User: The target is ribonuclease P protein component 3 from an unclassified Candidatus Bathyarchaeota archaeon.

Target sequence: MRKYIDLHFRPSTPDKVKEMLTLASELGYGQVASTIQATGVDSRITIAARLDLEAKRSRELLDALNKSRRRFDIIAVKCLTKEVARQAAKDDRVDILKFPDDPTLRKHNWLDHHEAELVEGTERAYEVDACDLIANSPTHLAKVINQIKRDLAVAAKHDINIILSSGASTPLAMREPRALTALASLLDIEEDCATDMISTIPEAILRRNRAKLEEEL

Starting minibinder: MDKEARDYLVKLLRRYFEALEKKDEKSQRKAEFLFRGAVALAELAGLTEEEVKELFKKILEEIK

A model of the two together, with the target as the first chain:
């Protein structure tokens, strides 16, 4: 039986994390990752520590990565510039690459072949958040979808891993596994591939990083 | 729902209908997946379950 995984919870408080974990278990997730941790974890569901980084310059990114020093199970970088996208793609500490939500910024900064060459052959992934599809520009939905499809075409040529995540900040924004995979139909992704993007692919990221962190503690 | 999102939803529902009309098992699975995607898009755009049902009914009548 597949273990469904949502790697991107962004709650504002630890109390919200507990509420979201309860719902995640009821929705059928076996594992999640959250930017904020909580005590009293539900024994039926595992929670991983996630760090979200944004940077406009490589030095900012490198400084942030150095300060993080294995405190997180996964690190995601929102690449605000091509310079940062290149640096993030090179750095083995970065597990997840994200690109700007704003369609105007994406015109000049997308997942290109140079970055894909740096990531291919690894468990590291490109992430699509459900909340990103309309969160910043609901009137630009078709543009956002088309820009993500451009990234996915590059990722496909290089066999880059893709993950789907909710990006939820509240229980209302969470999606049950079948609803989350169904969003992949907007991206011309086949259902079997979409199922892997919320199960085996994020699991591989977490298993490698979790084992490494536990050995060093 | 904005016009661009509605236009995209119409496109998904046309593909759903086309796949549904093919009677083979692979096309029926594709039709189901497309329908679930259309529902997910509408919900992501903030529609309630009742609003989704009314919108889909209207769009499917327009498609024929």
């Amino acid at each position: 039986m597949r273990k469904y995984i949502d790697l991107h919870f962004r709650p504002s408080t630890p109390d919200k994390v507990k509420e979201m974990l309860t719902l995640a278990s009821e929705l059928g997730y076996g594992q999640v990752a959250s930017t904020i941790q909580a005590t009293g974890v539900d024994s039926r569901i595992t929670i991983a520590a996630r760090l979200d980084l944004e940077a406009k310059r490589s030095r900012e990114l490198l400084d942030a990565l150095n300060k993080s020093r294995r405190r997180f199970d996964i690190i995601a970088v929102k690449c605000l510039t091509k310079e940062v996208a290149r640096q993030a793609a090179k750095d083995d500490r970065v597990d997840i690459l994200k690109f700007p939500d704003d369609p105007t910024l994406r015109k000049h900064n997308w997942l290109d072949h140079h970055e894909a060459e740096l990531v291919e052959g690894t468990e590291r992934a490109y992430e699509v958040d459900a909340c990103d599809l309309i969160a910043n520009s609901p009137t630009h939905l078709a543009k956002v979808i088309n820009q993500i499809k451009r990234d996915l075409a590059v990722a496909a040529k290089h066999d880059i891993n893709i993950i789907l995540s909710s990006g939820a900040s509240t229980p209302l924004a969470m999606r049950e596994p079948r609803a989350l995979t169904a969003l992949a139909s907007l991206l011309d992704i086949e259902e079997d591939c979409a199922t892997d993007m919320i199960s085996t692919i994020p699991e591989a990221i977490l298993r490698r990083n979790r084992a490494k962190l536990e050995e060093e503690l | 729902m904005d016009k661009e999102a509605r236009d995209y939803l119409v496109k998904l529902l046309r593909r759903y209908f086309e796949a549904l009309e093919k009677k083979d098992e692979k096309s029926q699975r594709k039709a189901e997946f497309l329908f679930r995607g259309a529902v997910a898009l509408a919900e992501l755009a903030g529609l309630t379950e009742e609003e989704v049902k009314e919108l889909f009914k209207k769009i499917l009548e327009e498609i024929k």

All structures and binding effects here are computed, and none is measured.

In the first round, is Phe33Ile/Arg36Phe predicted to hurt the binder's grip?

Expert: Yes, predicted binding is far weaker. Binder Phe33 originally lies against the target's Thr181, Ala184, Ser185, Glu190 and Glu191, while Arg36 touches Arg178 and forms a salt bridge with Glu191. The variant has no reliable bound structure, and neither change can be blamed individually.

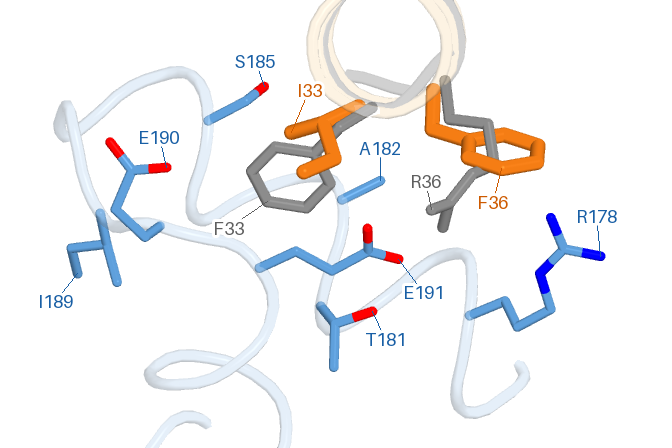
Phe33Ile/Arg36Phe overlaid on the earlier pose near target Arg178, Ser185 and Glu191, with old side chains gray, new ones orange and target residues blue. These views use one predicted model apiece and draw its polar contacts as dashes; the text follows the consensus of the predictions, so the two can differ.

User: Can Leu44Met be regarded as beneficial?

Expert: No, it is predicted to be inconsequential, so the starting design stays. Methionine keeps leucine's contacts with target Leu133, Ile134 and Leu183 but loses Ala130 and Arg175. A similarly sized hydrophobic side chain apparently serves this greasy patch equally well.

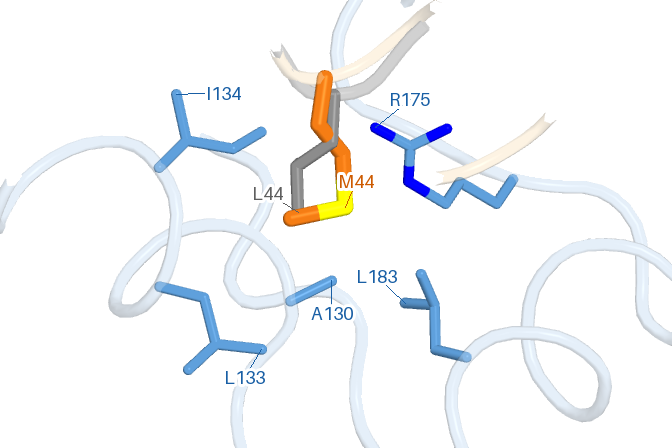
Leu44Met beside target Leu133, Ile134 and Leu183.

User: Does Ala5Thr/Tyr8Glu make a better binder than the running best?

Expert: Yes, it is the better predicted binder, and both changes carry forward. In the first helix, Glu8 trades tyrosine's hydrogen bonds and packing against target Ile145 and Leu186 for a salt bridge with Lys149. Thr5 only grazes Pro138, Leu141 and Ala142, where alanine rested on Leu141. With other contacts also lost, the gain has no clear source.

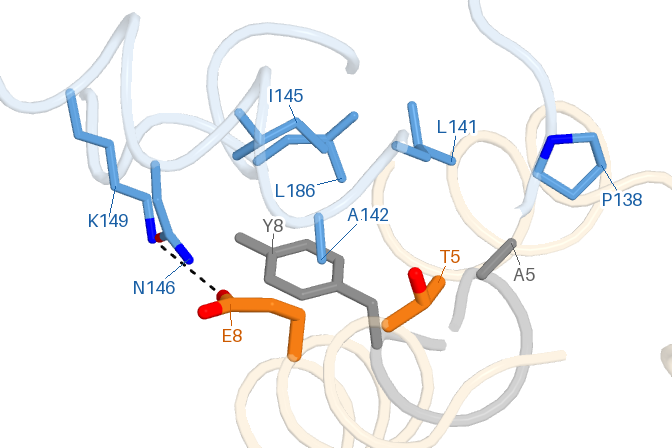
Ala5Thr/Tyr8Glu near target Leu141, Ile145, Lys149 and Leu186.

User: Would Glu8Leu hurt the grip?

Expert: No, it is expected to improve it, and Leu8 joins the running best. The salt bridge to target Lys149 gives way to packing against Ile145. Covering that hydrophobic side chain may be worth more than the charge pair.

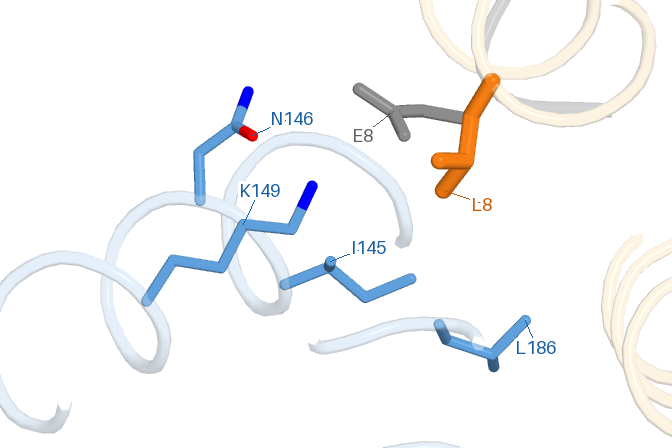
Glu8Leu near target Ile145 and Lys149.

User: Is Arg36Tyr/Leu41Pro beneficial?

Expert: No, it is predicted to be severely detrimental. Binder Arg36 lies against target Arg178, and Leu41 against Leu141 and Leu186, but the variant cannot be placed with confidence. Proline could disrupt the second helix, though this round cannot separate the changes.

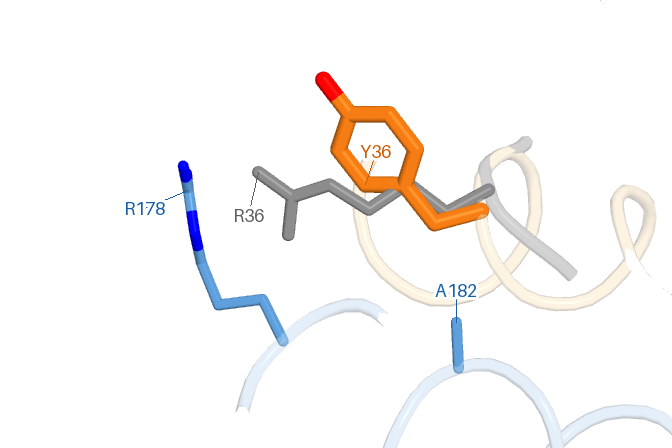
Arg36Tyr from the double change, overlaid on the earlier pose near target Arg178 and Ala182.

User: Is the Ala45Trp version better than the running best?

Expert: Yes, it is predicted to bind better and is kept. Alanine hardly reaches target Pro138 and Leu141, whereas tryptophan settles against Leu141. The large ring probably covers hydrophobic surface left open before, although neighboring binder Leu44 loses touch with Leu133 and Leu141.

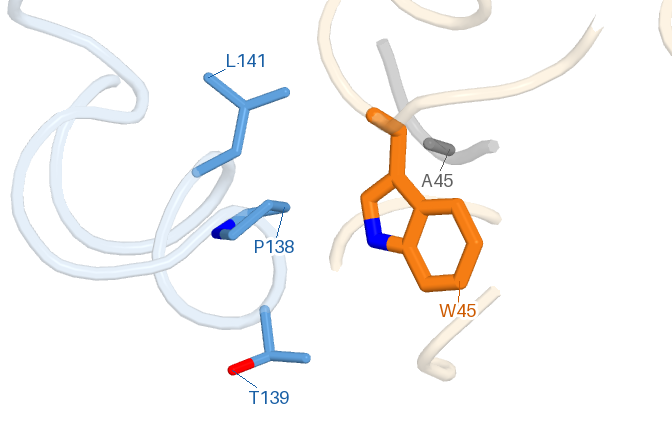
Ala45Trp beside target Pro138, Thr139 and Leu141.

User: Would Phe33Tyr weaken the binder's hold?

Expert: No, it strengthens the modelled hold and carries forward. The ring still lies against target Ala182, Ser185, Glu190 and Glu191, and the residue now hydrogen-bonds to the backbone of Ser185 and Ile189. The added hydroxyl seems well matched to this spot, where a target helix ends in a loop.

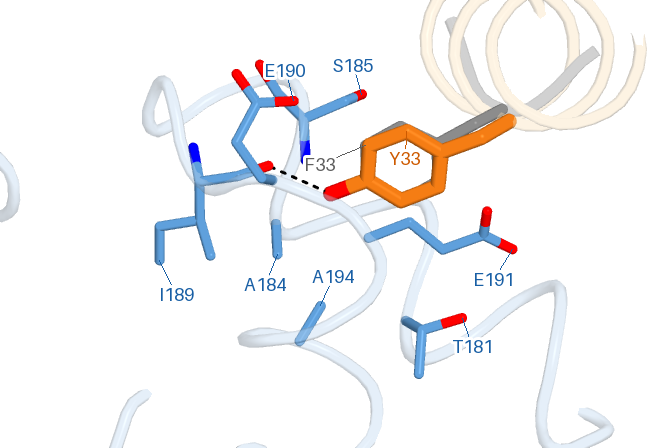
Phe33Tyr near target Ser185, Ile189, Glu190 and Glu191.

User: Can Tyr33Arg be considered beneficial?

Expert: No, it is predicted to be highly detrimental. No dependable bound arrangement remains to replace tyrosine's packing and hydrogen bonds. Despite the target's nearby Glu190 and Glu191, a flexible, positive side chain seems a poor substitute for the ring.

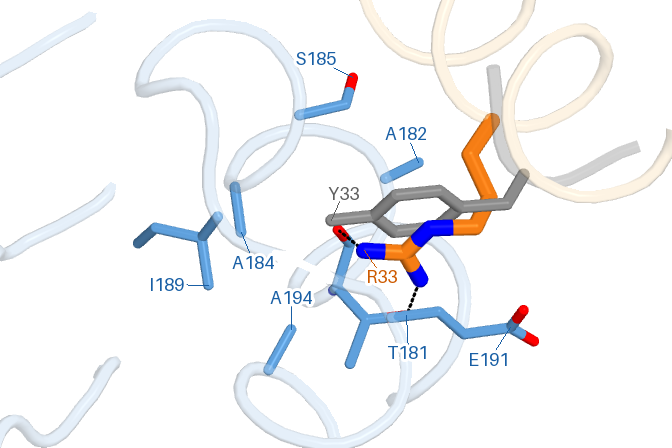
Tyr33Arg near target Ser185, Ile189 and Glu191.

User: Does Leu41Val beat the running best?

Expert: No, it is a far poorer predicted binder. Both residues touch target Leu186, and binder Leu44 loses Leu133, which hardly explains so large a drop. Valine's shorter reach and lower helix propensity may contribute.

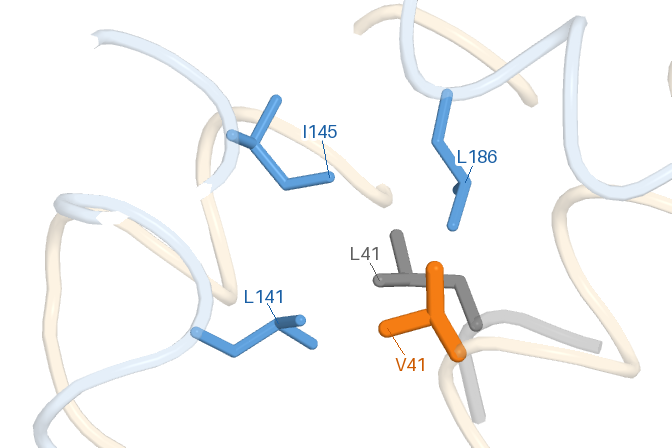
Leu41Val near target Leu141, Ile145 and Leu186.

User: Would Leu44Tyr hurt the grip?

Expert: Yes, it is expected to weaken it greatly. Leucine nestles against target Leu133, Ile134 and Leu141. Tyrosine instead meets Ala130, Ile134, Arg175 and Leu183 and hydrogen-bonds to the Ala173 backbone. The whole binder shifts, and its Leu8 leaves target Leu186, suggesting the ring is too bulky for the original fit.

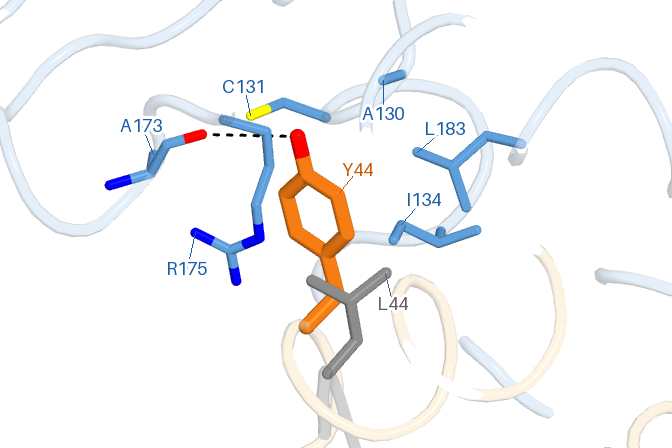
Leu44Tyr near target Ile134, Ala173 and Arg175, with the old binder overlaid on the new pose.

User: Is Asp2Asn beneficial for engaging the target?

Expert: No, it is computed to be detrimental. Near the binder's N-terminus, aspartate only brushes target Thr139 and Ala142, while asparagine hydrogen-bonds to the Thr139 backbone. Binder Leu8 loses Leu186, but the contacts leave the cause uncertain.

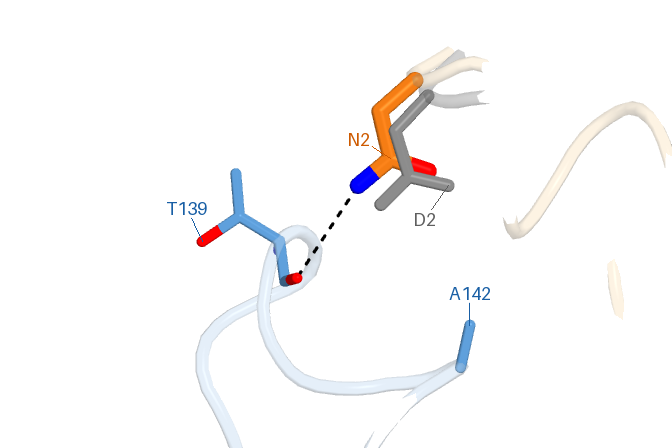
Asp2Asn beside target Thr139 and Ala142.

User: Is the Tyr33His version better than the running best?

Expert: No, it is a poorer predicted binder. Histidine still hydrogen-bonds to target Ser185 and Ile189 but loses Ala182, and the binder's Leu8, Leu12 and Leu44 also give up packing contacts. The smaller, more polar ring probably fills the site less well.

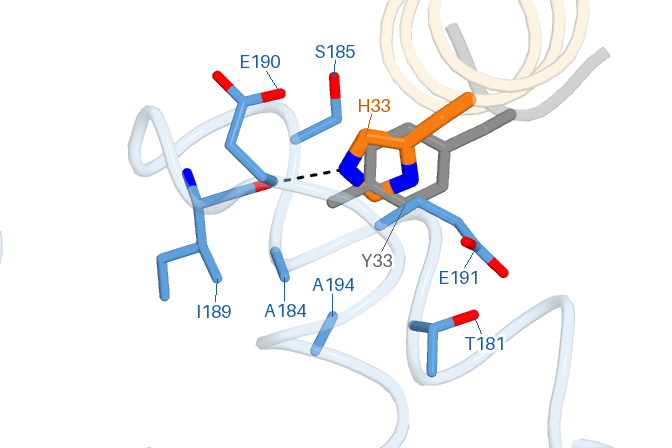
Tyr33His near target Ser185, Ile189 and Glu191.

User: Would Leu44Lys loosen the binder's hold?

Expert: Yes, predicted binding falls sharply. Lysine keeps touching target Ile134 and hydrogen-bonds to the backbone of Ile134 and Asn136, but abandons Leu133 and Leu141. Those bonds apparently cannot repay putting a charge on a hydrophobic patch.

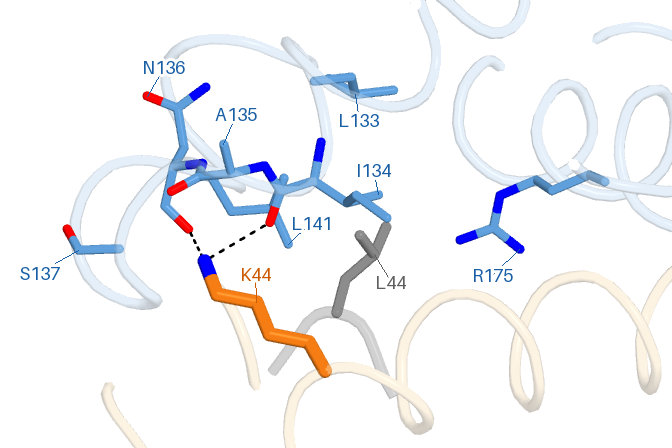
Leu44Lys near target Leu133, Ile134, Asn136 and Leu141.

User: Can Asp2Val/Thr5Tyr be regarded as beneficial?

Expert: No, the pair is predicted to be strongly detrimental. The old residues make only glancing contacts around target Ala142, and both new ones press against Pro138. Binder Leu44 meanwhile loses Leu133 and Leu141, so the new packing may unseat a more valuable contact. Either change could be responsible.

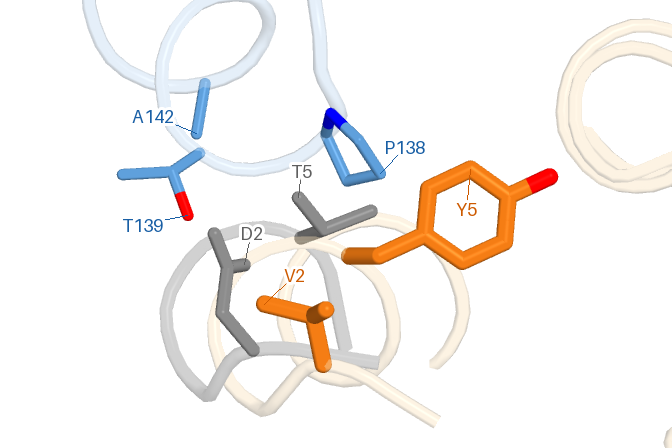
Asp2Val/Thr5Tyr near target Pro138, Thr139 and Ala142.

User: Does Leu12Ile make a better binder?

Expert: No, it makes a poorer one in the predictions. Either residue touches target Ser185, but binder Leu8 loses Leu186, Arg15 switches from Glu190 to Asp188, and Leu44 loses Leu133. Branching close to the backbone may subtly alter how the first helix sits.

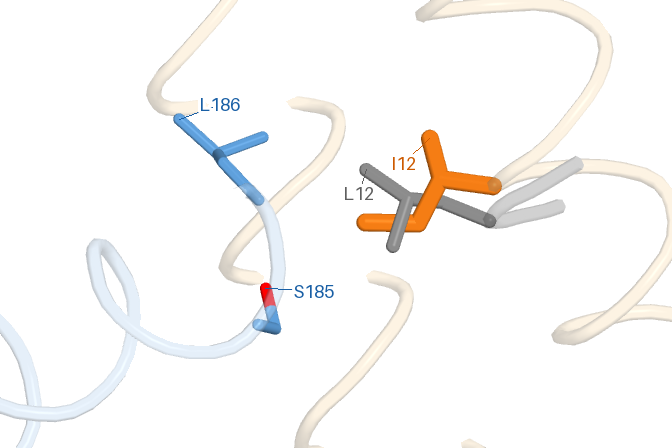
Leu12Ile beside target Ser185 and Leu186.

User: Would Arg36Tyr alone hurt the grip?

Expert: No, predicted binding holds steady, and the running best stays. Arginine pairs with target Glu176 but sits near the like-charged Arg178. Tyrosine gives up the salt bridge and instead lies against Arg178 and hydrogen-bonds to it, plausibly an even trade. This points to proline as the problem in Arg36Tyr/Leu41Pro, although the surrounding design has since changed.

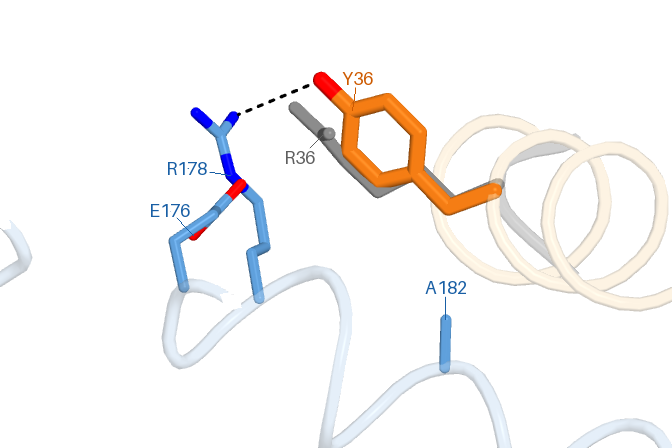
Arg36Tyr near target Glu176 and Arg178.

User: Is Leu41His beneficial?

Expert: No, it is predicted to be very detrimental. Leucine rests against target Leu186, while the histidine variant yields no trustworthy complex. A polar ring probably suits this hydrophobic surface poorly.

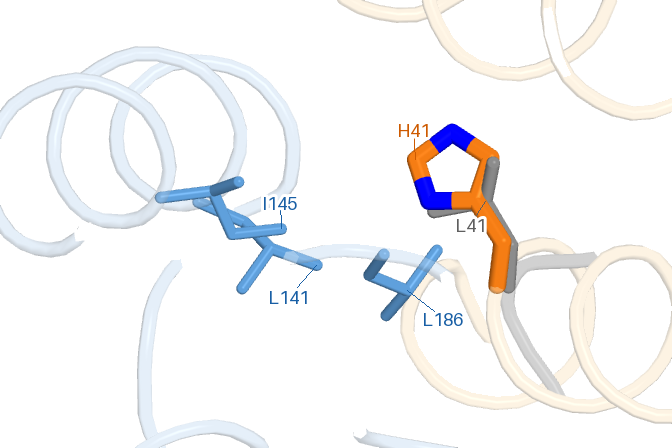
Leu41His near target Leu141, Ile145 and Leu186.

User: Which design is best overall, and what does this target want?

Expert: The best carries Ala5Thr/Tyr8Leu/Phe33Tyr/Ala45Trp. It is predicted to bind far better than the start, with a confidently modelled interface.

Its sequence is: MDKETRDLLVKLLRRYFEALEKKDEKSQRKAEYLFRGAVALAELWGLTEEEVKELFKKILEEIK

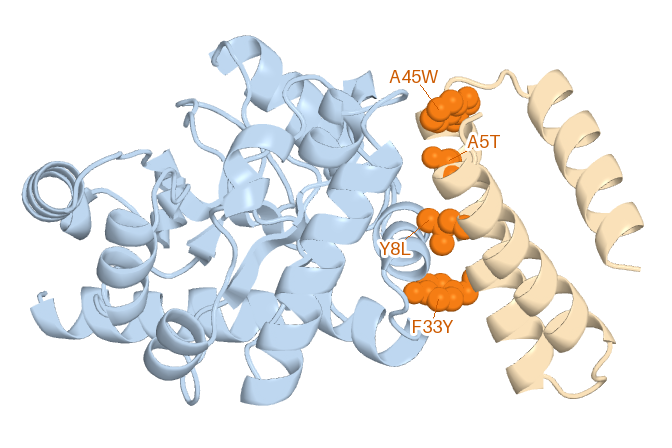
The final complex, with the target pale blue, the binder pale orange and side chains that differ from the start as orange spheres.

The predictions favor well-fitted hydrophobic side chains on both binder helices: Leu8 against target Ile145 and Leu186, Leu41 against Leu186, Leu44 against Leu133, Ile134 and Leu141, and the large Trp45, which ends up against Pro138. Methionine is also tolerated at 44, and Leu12 is preferred to isoleucine beside target Ser185.

At binder position 33 they favor tyrosine, which combines ring packing with hydrogen bonds to the backbone of target Ser185 and Ile189. Position 36 accepts arginine or tyrosine. Binder Lys11, Arg15 and Arg29 pair with target Asp188, Glu190 and Glu191, respectively, although no round changes those positions.

The predictions disfavor valine, histidine and probably proline at 41, tyrosine or lysine at 44, arginine or histidine at 33, and Asp2Asn or Asp2Val/Thr5Tyr near the N-terminus. Across these variants, a new hydrogen bond tends to pay only when the existing packing survives.